Engineer: The target is a bacterial toxin of the RelE/ParE family, from a type II toxin-antitoxin system.

Its sequence is: MEFIEFSHFAKNLSLLGDDDEYLDLQLHLMERPESGAVIPGSGGLRKLRWAGSGRGKRGGLRLIYYYVTAEGQILLLHLYAKNEMEDLDSQMTRQLKQLVTEHLV

The starting antibody Fv is: VH: QVQLVQSGAEVKKTGSSVKVSCKASGYNITNLVYHWVRQAPGQALEWMGHFVPLYDKAKYNDKFKGRVTLTVDRSMSTAYMELSSLRSEDTAMYYCKTTLDMLDYWGQGTMVTVSS VL: DIVMTQSPDSLAVSLGERATINCKSSQSLSGYVAGKDDLTWYQQKPGQPPKLLIYWASKRASGVPDRFSGSGSGTDFTLTISSLQAEDVAVYYCQNYNPGGNTFGQGTKVEIK

Predicted structure:
């Protein structure tokens, strides 16, 4: 499994608190890459509600990712706290969908 | 689909070591997390540890305290569990397993018998 | 160090009757994924490796018959077999399963009365 960090994810990586929490997220996705719900109309973007191992710096995170099944890749597209946004707006969804399309070309 | 095929049964003396193999097919082995679980006759399942080939990293159940070594040979598509300083209490069925997409894949098990 | 305790240790149930198995954890299994508990149920028949029945406390694995259901949250969980069949004679295990830990219960043997 290869993990590819996109800018909106990388900017917000500190929301996970520490490296152990990021490792736990990666291990989860290695075993359960399809655990995030497919976002309707997004072309296969998935949303995972990440609570983490417990008393992390910040719980209630949302990960937006895309699973490239043929190549065993996880595109880590966006990470944000639940209190910022319940769902992606249509503009962000289009941006992330375009990034996935350009990556797959 | 993933298949896991383990090495055959072993009979060992106390104080020696055993190395059980688990050959994976049907998926890229570097993308799997390999768990090892044992079960003594008539007893509960016991998790021994896991190995993550992508990070070349293992996590162990503290009960085994340095007696277990988990590795993967990528060229052979094979995971290994080595248990050293064998005791009679280590007589058990040893399983390798992995999980992918909410599905479990188990090896057939390897019986290890430890006698004095 | 999470301890998983099952009850009863063994259970005899008539064909077609309900079997109920309880599992209690020493700590909350509120999981890494929000709203999901990291509780798994396995079925093991003699001479076979364990078979996954339930994950996230209540989600049936693919190919598992509808008579198997999981419920509970936090520290208290239940596996229910609504109408016991002959092929359901097995030992059942609960398990805490997540990146941070892996612990099995001691097992519950289910037999036909």
């Amino acid at each position: 499994m290869e993990f590819i960090e996109f800018s909106h994810f990388a900017k917000n990586l500190s929301l996970l608190g520490d490296d152990d929490e990021y490792l736990d997220l990666q291990l989860h996705l290695m075993e359960r890459p399809e655990s995030g719900a497919v976002i309707p109309g997004s072309g296969g973007l998935r949303k995972l509600r990440w609570a983490g191992s417990g008393r992390g710096k910040r719980g209630g995170l949302r990960l937006i990712y895309y699973y490239v099944t043929a190549e065993g890749q996880i595109l880590l597209l966006h990470l944000y706290a639940k209190n910022e946004m319940e769902d992606l707006d249509s503009q962000m969804t289009r941006q992330l969908k375009q990034l996935v399309t350009e990556h797959l070309v | 689909q993933v298949q896991l095929v383990q090495s055959g049964a072993e009979v060992k003396k106390t104080g020696s070591s055993v190395k059980v193999s688990c050959k994976a097919s049907g998926y890229n082995i570097t993308n799997l997390v390999y768990h090892w679980v044992r079960q003594a006759p008539g007893q509960a399942l016991e998790w021994m540890g896991h190995f993550v080939p992508l990070y070349d990293k293992a996590k162990y159940n503290d009960k085994f305290k340095g007696r277990v070594t988990l590795t993967v040979d990528r060229s052979m598509s094979t995971a290994y569990m080595e248990l050293s300083s064998l005791r009679s209490e280590d007589t058990a069925m040893y399983y390798c397993k992995t999980t992918l997409d909410m599905l479990d894949y188990w090896g057939q098990g390897t019986m290890v018998t430890v006698s004095s | 160090d999470i301890v998983m305790t099952q009850s009863p240790d063994s259970l005899a149930v008539s064909l077609g009757e309900r079997a109920t198995i309880n599992c209690k954890s020493s700590q909350s299994l509120s999981g890494y994924v929000a709203g999901k508990d990291d509780l798994t149920w396995y079925q093991q028949k003699p001479g076979q490796p364990p078979k996954l029945l339930i994950y996230w406390a209540s989600k049936r694995a693919s190919g598992v018959p509808d008579r198997f259901s999981g419920s509970g949250s936090g520290t208290d969980f239940t596996l229910t077999i609504s109408s016991l069949q002959a092929e359901d004679v097995a030992v059942y295990y609960c398990q805490n399963y997540n990146p941070g830990g892996n612990t099995f219960g001691q097992g519950t043997k289910v037999e036909i009365k």

Where does the antibody sit?

Analyst: Along the target helix spanning Asp20 to Glu31, the following loop through Ser35, and a strand and loop from Leu48 to Ser53. H: and L: mark the antibody's heavy and light chains, each numbered sequentially, and unprefixed residues are the target's. All structures and outcomes here are computed predictions, not measurements.

Engineer: What does H:Tyr27→Phe/H:Tyr55→His/H:Asp101→Lys do?

Analyst: The modelled interface deteriorates. H:His55 keeps the hydrogen bond to Gln26, and H:Phe27 gives up only faint contacts. H:Lys101 escapes the aspartate's likely repulsion from Glu34, but loses its backbone bond to Glu31 and its packing on Pro33, a plausible cost.

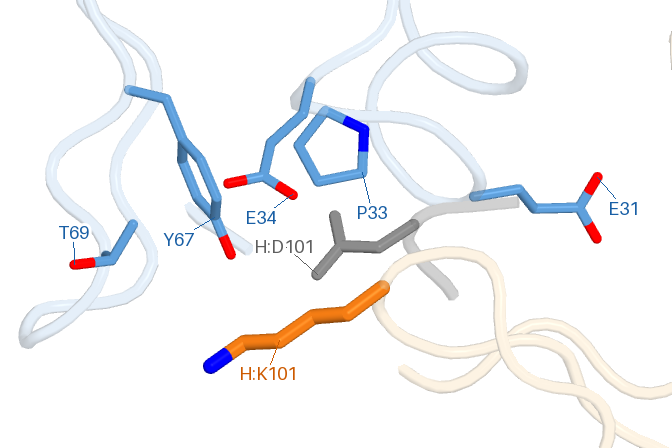
H:Asp101→Lys near Glu31, Pro33 and Glu34, with the old side chain gray, the new one orange and target residues blue. Dashes in these pictures mark polar contacts in a single prediction; the text goes by what most predictions agree on, which may be fewer bonds.

Engineer: And H:His35→Asn/H:Asp101→His/L:Tyr97→Thr?

Analyst: Predicted affinity falls sharply, and no reliable binding arrangement emerges. All the original residues hydrogen-bond to Glu31, H:Asp101 through its backbone. Shorter side chains at H:35 and L:97 may no longer reach that carboxylate.

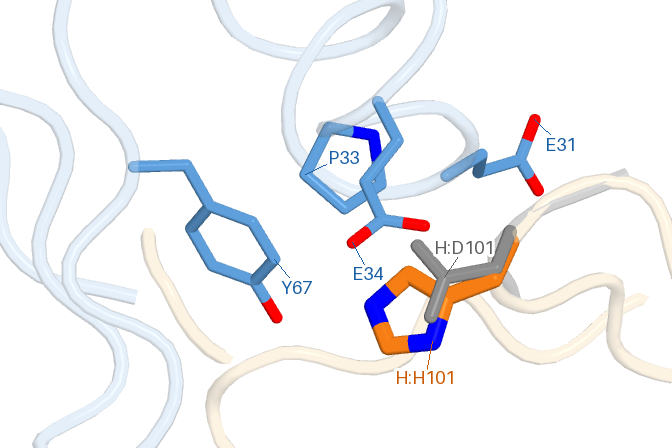
H:Asp101→His, laid onto the parent's pose, near Glu31, Pro33 and Glu34.

Engineer: What about H:Tyr55→Ser/L:Tyr32→Val/L:Tyr97→Trp?

Analyst: Predicted binding is much weaker, with no trustworthy placement. The tyrosines at H:55, L:32 and L:97 hydrogen-bond to Gln26, Asp24 and Glu31 respectively, and L:Tyr32 also lies against Trp50, Gly52 and Ser53. These rings and hydroxyls change together, so no single culprit is identifiable.

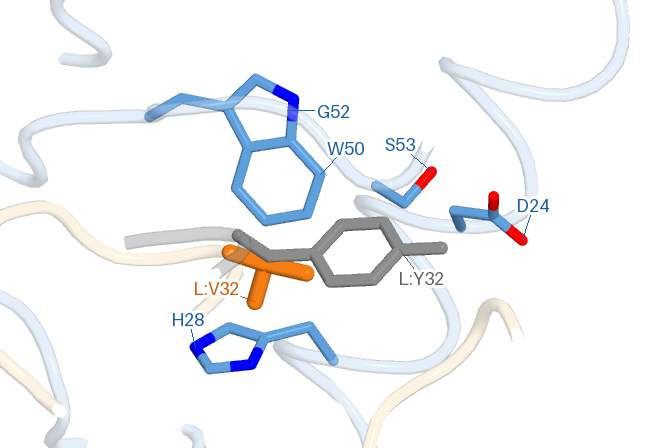
L:Tyr32→Val beside Asp24, Trp50, Gly52 and Ser53.

Engineer: How does H:Met102→Glu/L:Ala34→Tyr/L:Trp56→Thr fare?

Analyst: Predicted affinity is about unchanged. L:Tyr34 keeps the backbone bond to Arg49, which needs no particular side chain. H:102 and L:56 lose their packing around Arg32 and Ser35, and L:Tyr32 its bond to Asp24, but new bonds from H:Asp101 to Arg32 and Glu34 may compensate. The parent sequence stays.

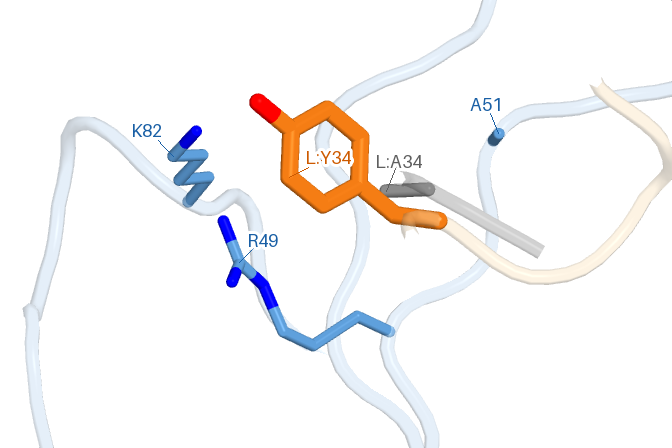
L:Ala34→Tyr near Arg49 and Ala51.

Engineer: What happens with H:His35→Tyr/H:Leu54→Phe/L:Tyr32→Phe?

Analyst: The modelled interaction gets far weaker, and the complex is too uncertain to read. Larger rings could crowd Glu31, where H:His35 bonds, or Phe3 and Met30, where H:Leu54 rests. L:Phe32 also lacks the hydroxyl for Asp24, but these effects can't be separated.

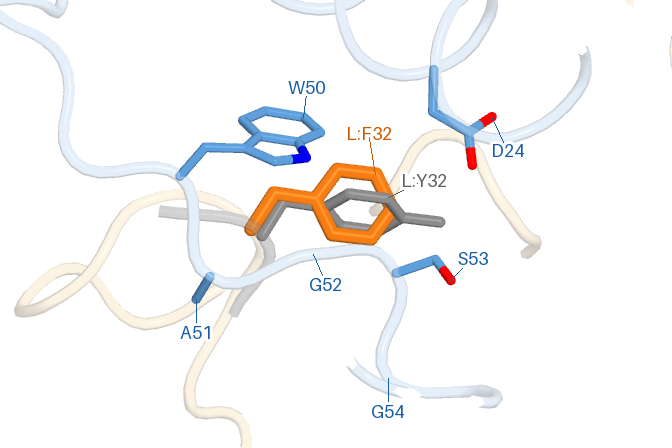
L:Tyr32→Phe near Asp24, Trp50 and Gly52.

Engineer: And H:Met102→Phe alone?

Analyst: Predicted affinity rises. Like methionine, phenylalanine lies against Arg32 and Ser35, and neighbouring H:Asp101 gains a bond to the Glu34 backbone. A rigid, flat ring probably fits against arginine better than a flexible chain does. This becomes the parent sequence.

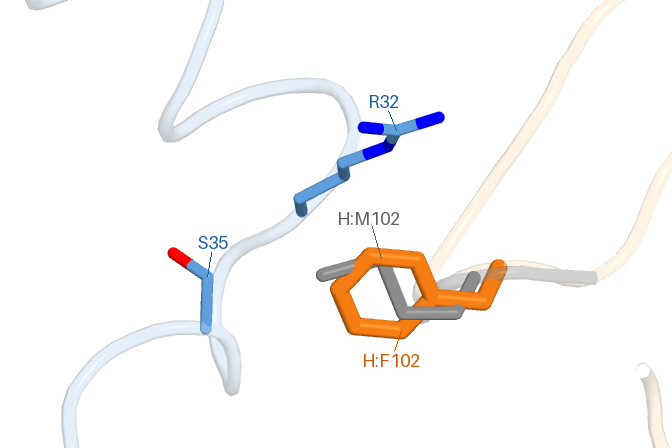
H:Met102→Phe beside Arg32 and Ser35.

Engineer: What comes of L:Gly31→Gln/L:Ala34→Gln/L:Trp56→Thr?

Analyst: Predicted affinity decreases steeply, leaving no dependable model of the complex. An earlier round tolerates L:Thr56 and a large residue at L:34, so suspicion falls on L:Gly31. It only grazes Ala51 and Gly52, but glycine may permit a loop shape that glutamine hinders.

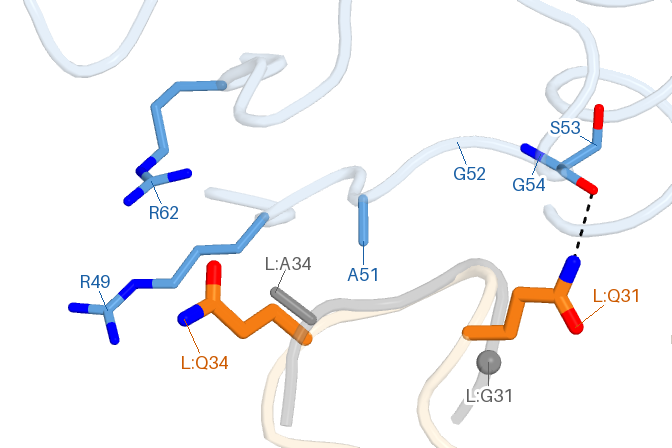
L:Ala34→Gln/L:Gly31→Gln near Arg49, Ala51 and Gly52.

Engineer: What about L:Ser28→Thr/L:Tyr32→Leu/L:Tyr97→Ser?

Analyst: Predicted binding is weaker. L:28 has no lasting contact either way. L:Leu32 keeps the backbone bonds to Ala51 and Gly52 but loses Asp24, while L:Ser97 reaches neither Glu31 nor Arg32. Both positions appear to benefit from an aromatic side chain's reach.

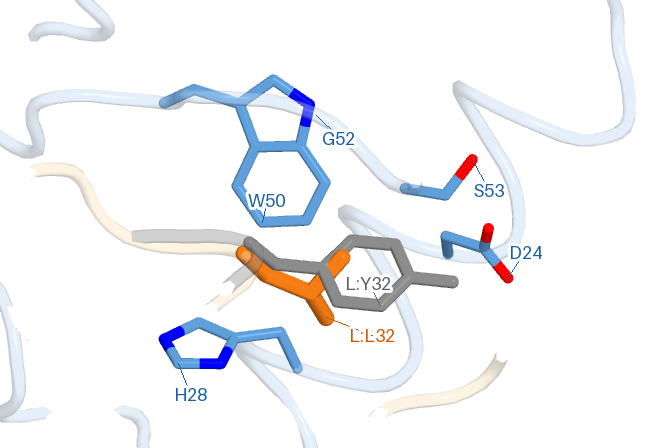
L:Tyr32→Leu near Asp24, Trp50 and Ser53.

Engineer: And H:Leu32→Ile/L:Tyr32→Phe/L:Trp56→Leu?

Analyst: The modelled interface deteriorates badly, with no credible docking. In the parent sequence, H:Leu32 only brushes Met30, L:Trp56 rests on Ser35, and L:Tyr32 bonds to Asp24. Those contacts don't readily explain so large a loss.

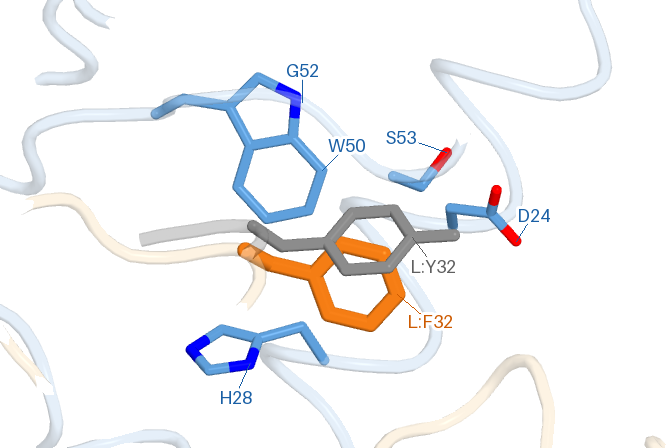
L:Tyr32→Phe beside Asp24, His28 and Trp50.

Engineer: How does H:Leu100→Phe/H:Asp101→Asn/L:Asp37→Asn turn out?

Analyst: The modelled interaction gets stronger. H:Asn101 keeps the backbone bond to Glu31 and trades a like-charge encounter with Glu34 for a hydrogen bond. H:Phe100 rests on Pro33 as leucine does, and L:37 stays out of steady contact. Removing the repulsion is a likely reason, though it isn't isolated. All three replacements enter the parent sequence.

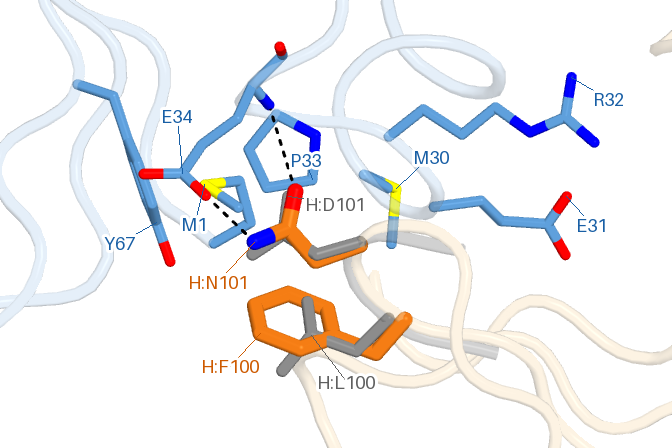
H:Asp101→Asn/H:Leu100→Phe near Glu31, Pro33 and Glu34.

Engineer: What does H:His50→Arg/L:Tyr32→Phe/L:Pro99→Ala do?

Analyst: Predicted affinity holds roughly level, so the parent sequence stays. H:50 still only skims Leu27, and L:Ala99 keeps Asp24 but loses Leu27. L:Phe32 loses the hydrogen bond to Asp24 yet retains its packing and backbone bonds. The hydroxyl seems dispensable here, so its removal alone is unlikely to explain the earlier collapses.

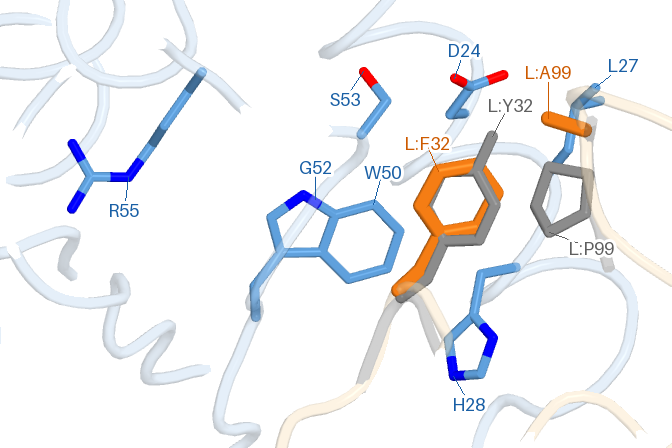
L:Tyr32→Phe/L:Pro99→Ala near Asp24, Leu27 and Trp50.

Engineer: What about H:Val33→Ile/H:Thr99→Val/L:Gly100→Arg?

Analyst: Predicted affinity increases. Where glycine has no stable contact, L:Arg100 forms salt bridges with Glu21 and Asp24, complementing the acidic helix. H:Ile33 still covers Leu27, Met30 and Glu31, and H:Val99 still meets Glu31. The salt bridges are the most visible gain, though subtler packing may contribute. All three carry forward.

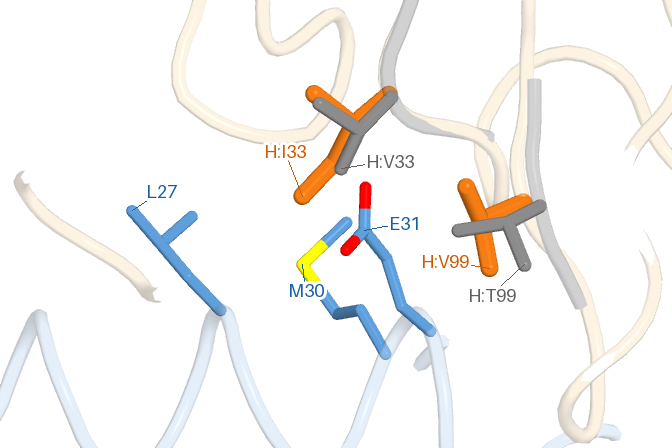
H:Val33→Ile/H:Thr99→Val against Leu27, Met30 and Glu31.

Engineer: And H:Thr30→Asn/H:Tyr55→Phe/L:Pro99→Tyr?

Analyst: Predicted affinity falls. H:Asn30 loses a faint touch on Met1. H:Phe55 gives up the Gln26 hydrogen bond while adding packing on Phe3 and Leu27. L:Tyr99 leaves Asp24 for Leu27 and His28, bonding to the histidine. With both gains and losses, the contacts don't settle the cause.

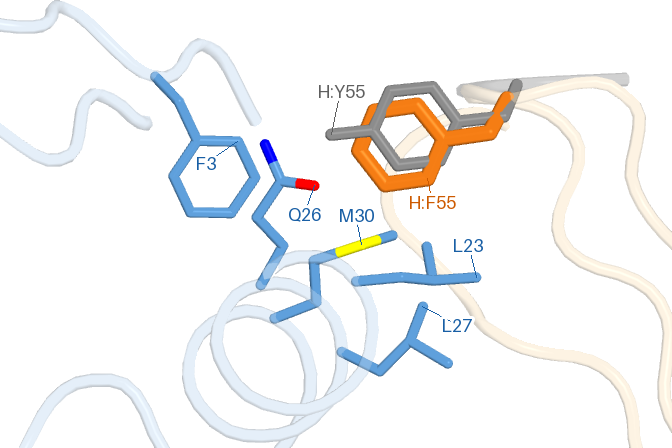
H:Tyr55→Phe among Phe3, Leu23, Gln26 and Leu27.

Engineer: What happens with H:Ile33→Phe/H:Phe100→Ser/H:Asn101→Leu?

Analyst: Predicted binding is far weaker. H:Phe33 loses Met30, and H:Ser100 loses Pro33. H:Leu101 settles against Pro33 and Tyr67 without the bonds to Glu31 and Glu34. That loop probably wants both nonpolar cover and a polar partner for its glutamate.

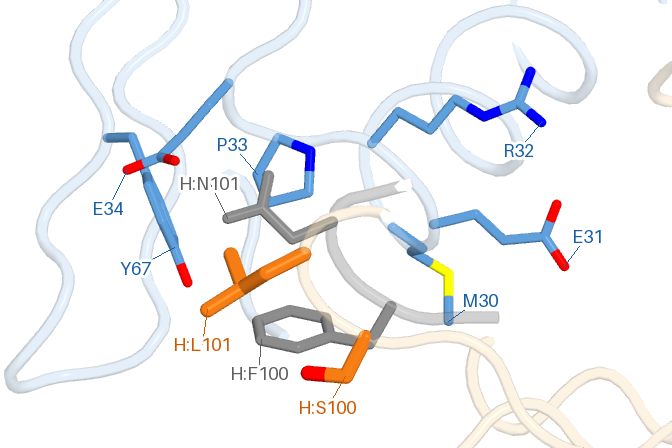
H:Asn101→Leu/H:Phe100→Ser near Glu31, Pro33, Glu34 and Tyr67.

Engineer: And H:Tyr55→Phe by itself?

Analyst: The modelled interface is essentially unchanged, and the parent sequence stays. The ring keeps Leu23 and Gln26 and adds Phe3, perhaps offsetting the lost hydrogen bond. This suggests that the earlier decline involves H:Thr30→Asn or L:Pro99→Tyr.

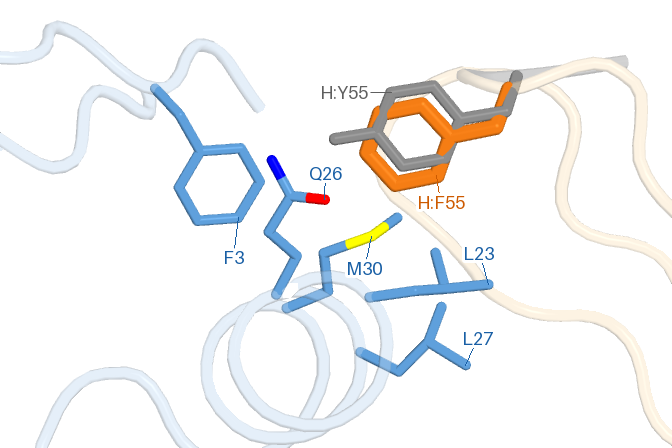
H:Tyr55→Phe beside Phe3, Leu23 and Gln26.

Engineer: Which design comes out best overall?

Analyst: The one carrying H:Val33→Ile/H:Thr99→Val/H:Leu100→Phe/H:Asp101→Asn/H:Met102→Phe/L:Asp37→Asn/L:Gly100→Arg. Its predicted binding is much stronger than the start's, and its interface is modelled with confidence.

Its sequence is: VH: QVQLVQSGAEVKKTGSSVKVSCKASGYNITNLIYHWVRQAPGQALEWMGHFVPLYDKAKYNDKFKGRVTLTVDRSMSTAYMELSSLRSEDTAMYYCKTVFNFLDYWGQGTMVTVSS VL: DIVMTQSPDSLAVSLGERATINCKSSQSLSGYVAGKNDLTWYQQKPGQPPKLLIYWASKRASGVPDRFSGSGSGTDFTLTISSLQAEDVAVYYCQNYNPRGNTFGQGTKVEIK

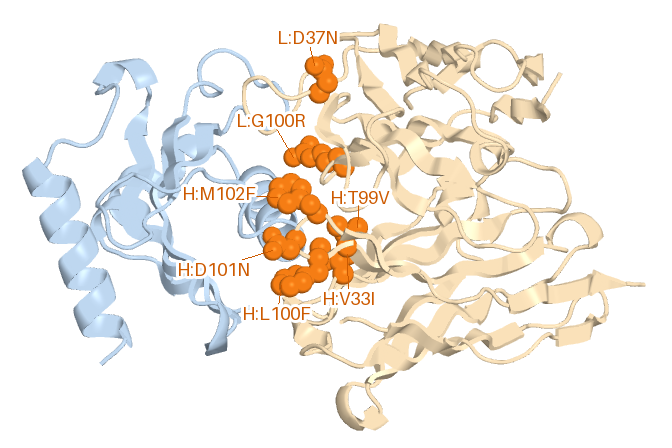
The whole final complex, with the target pale blue, the binder pale orange and side chains that differ from the start as orange spheres.

Engineer: So what does this target want from a binder?

Analyst: The predictions favor partners for its acidic residues: H:His35 and L:Tyr97 bonding to Glu31, a neutral amide at H:101 beside Glu34, and arginine at L:100 for Glu21 and Asp24. They also favor aliphatic side chains at H:33, H:52 and H:54 over the patch formed by Phe3, Leu27 and Met30, and phenylalanines at H:100 and H:102 against Pro33 and Arg32. Only the H:102 gain is isolated.

Rings suit L:32 and H:55, where the hydroxyls appear optional, while the backbones of L:32 and L:34 hold the stretch from Arg49 to Gly52. Judging from combined replacements, the predictions argue against stripping Glu31 of its partners, shrinking L:32 or L:97, replacing L:Gly31, or putting lysine, histidine or leucine at H:101.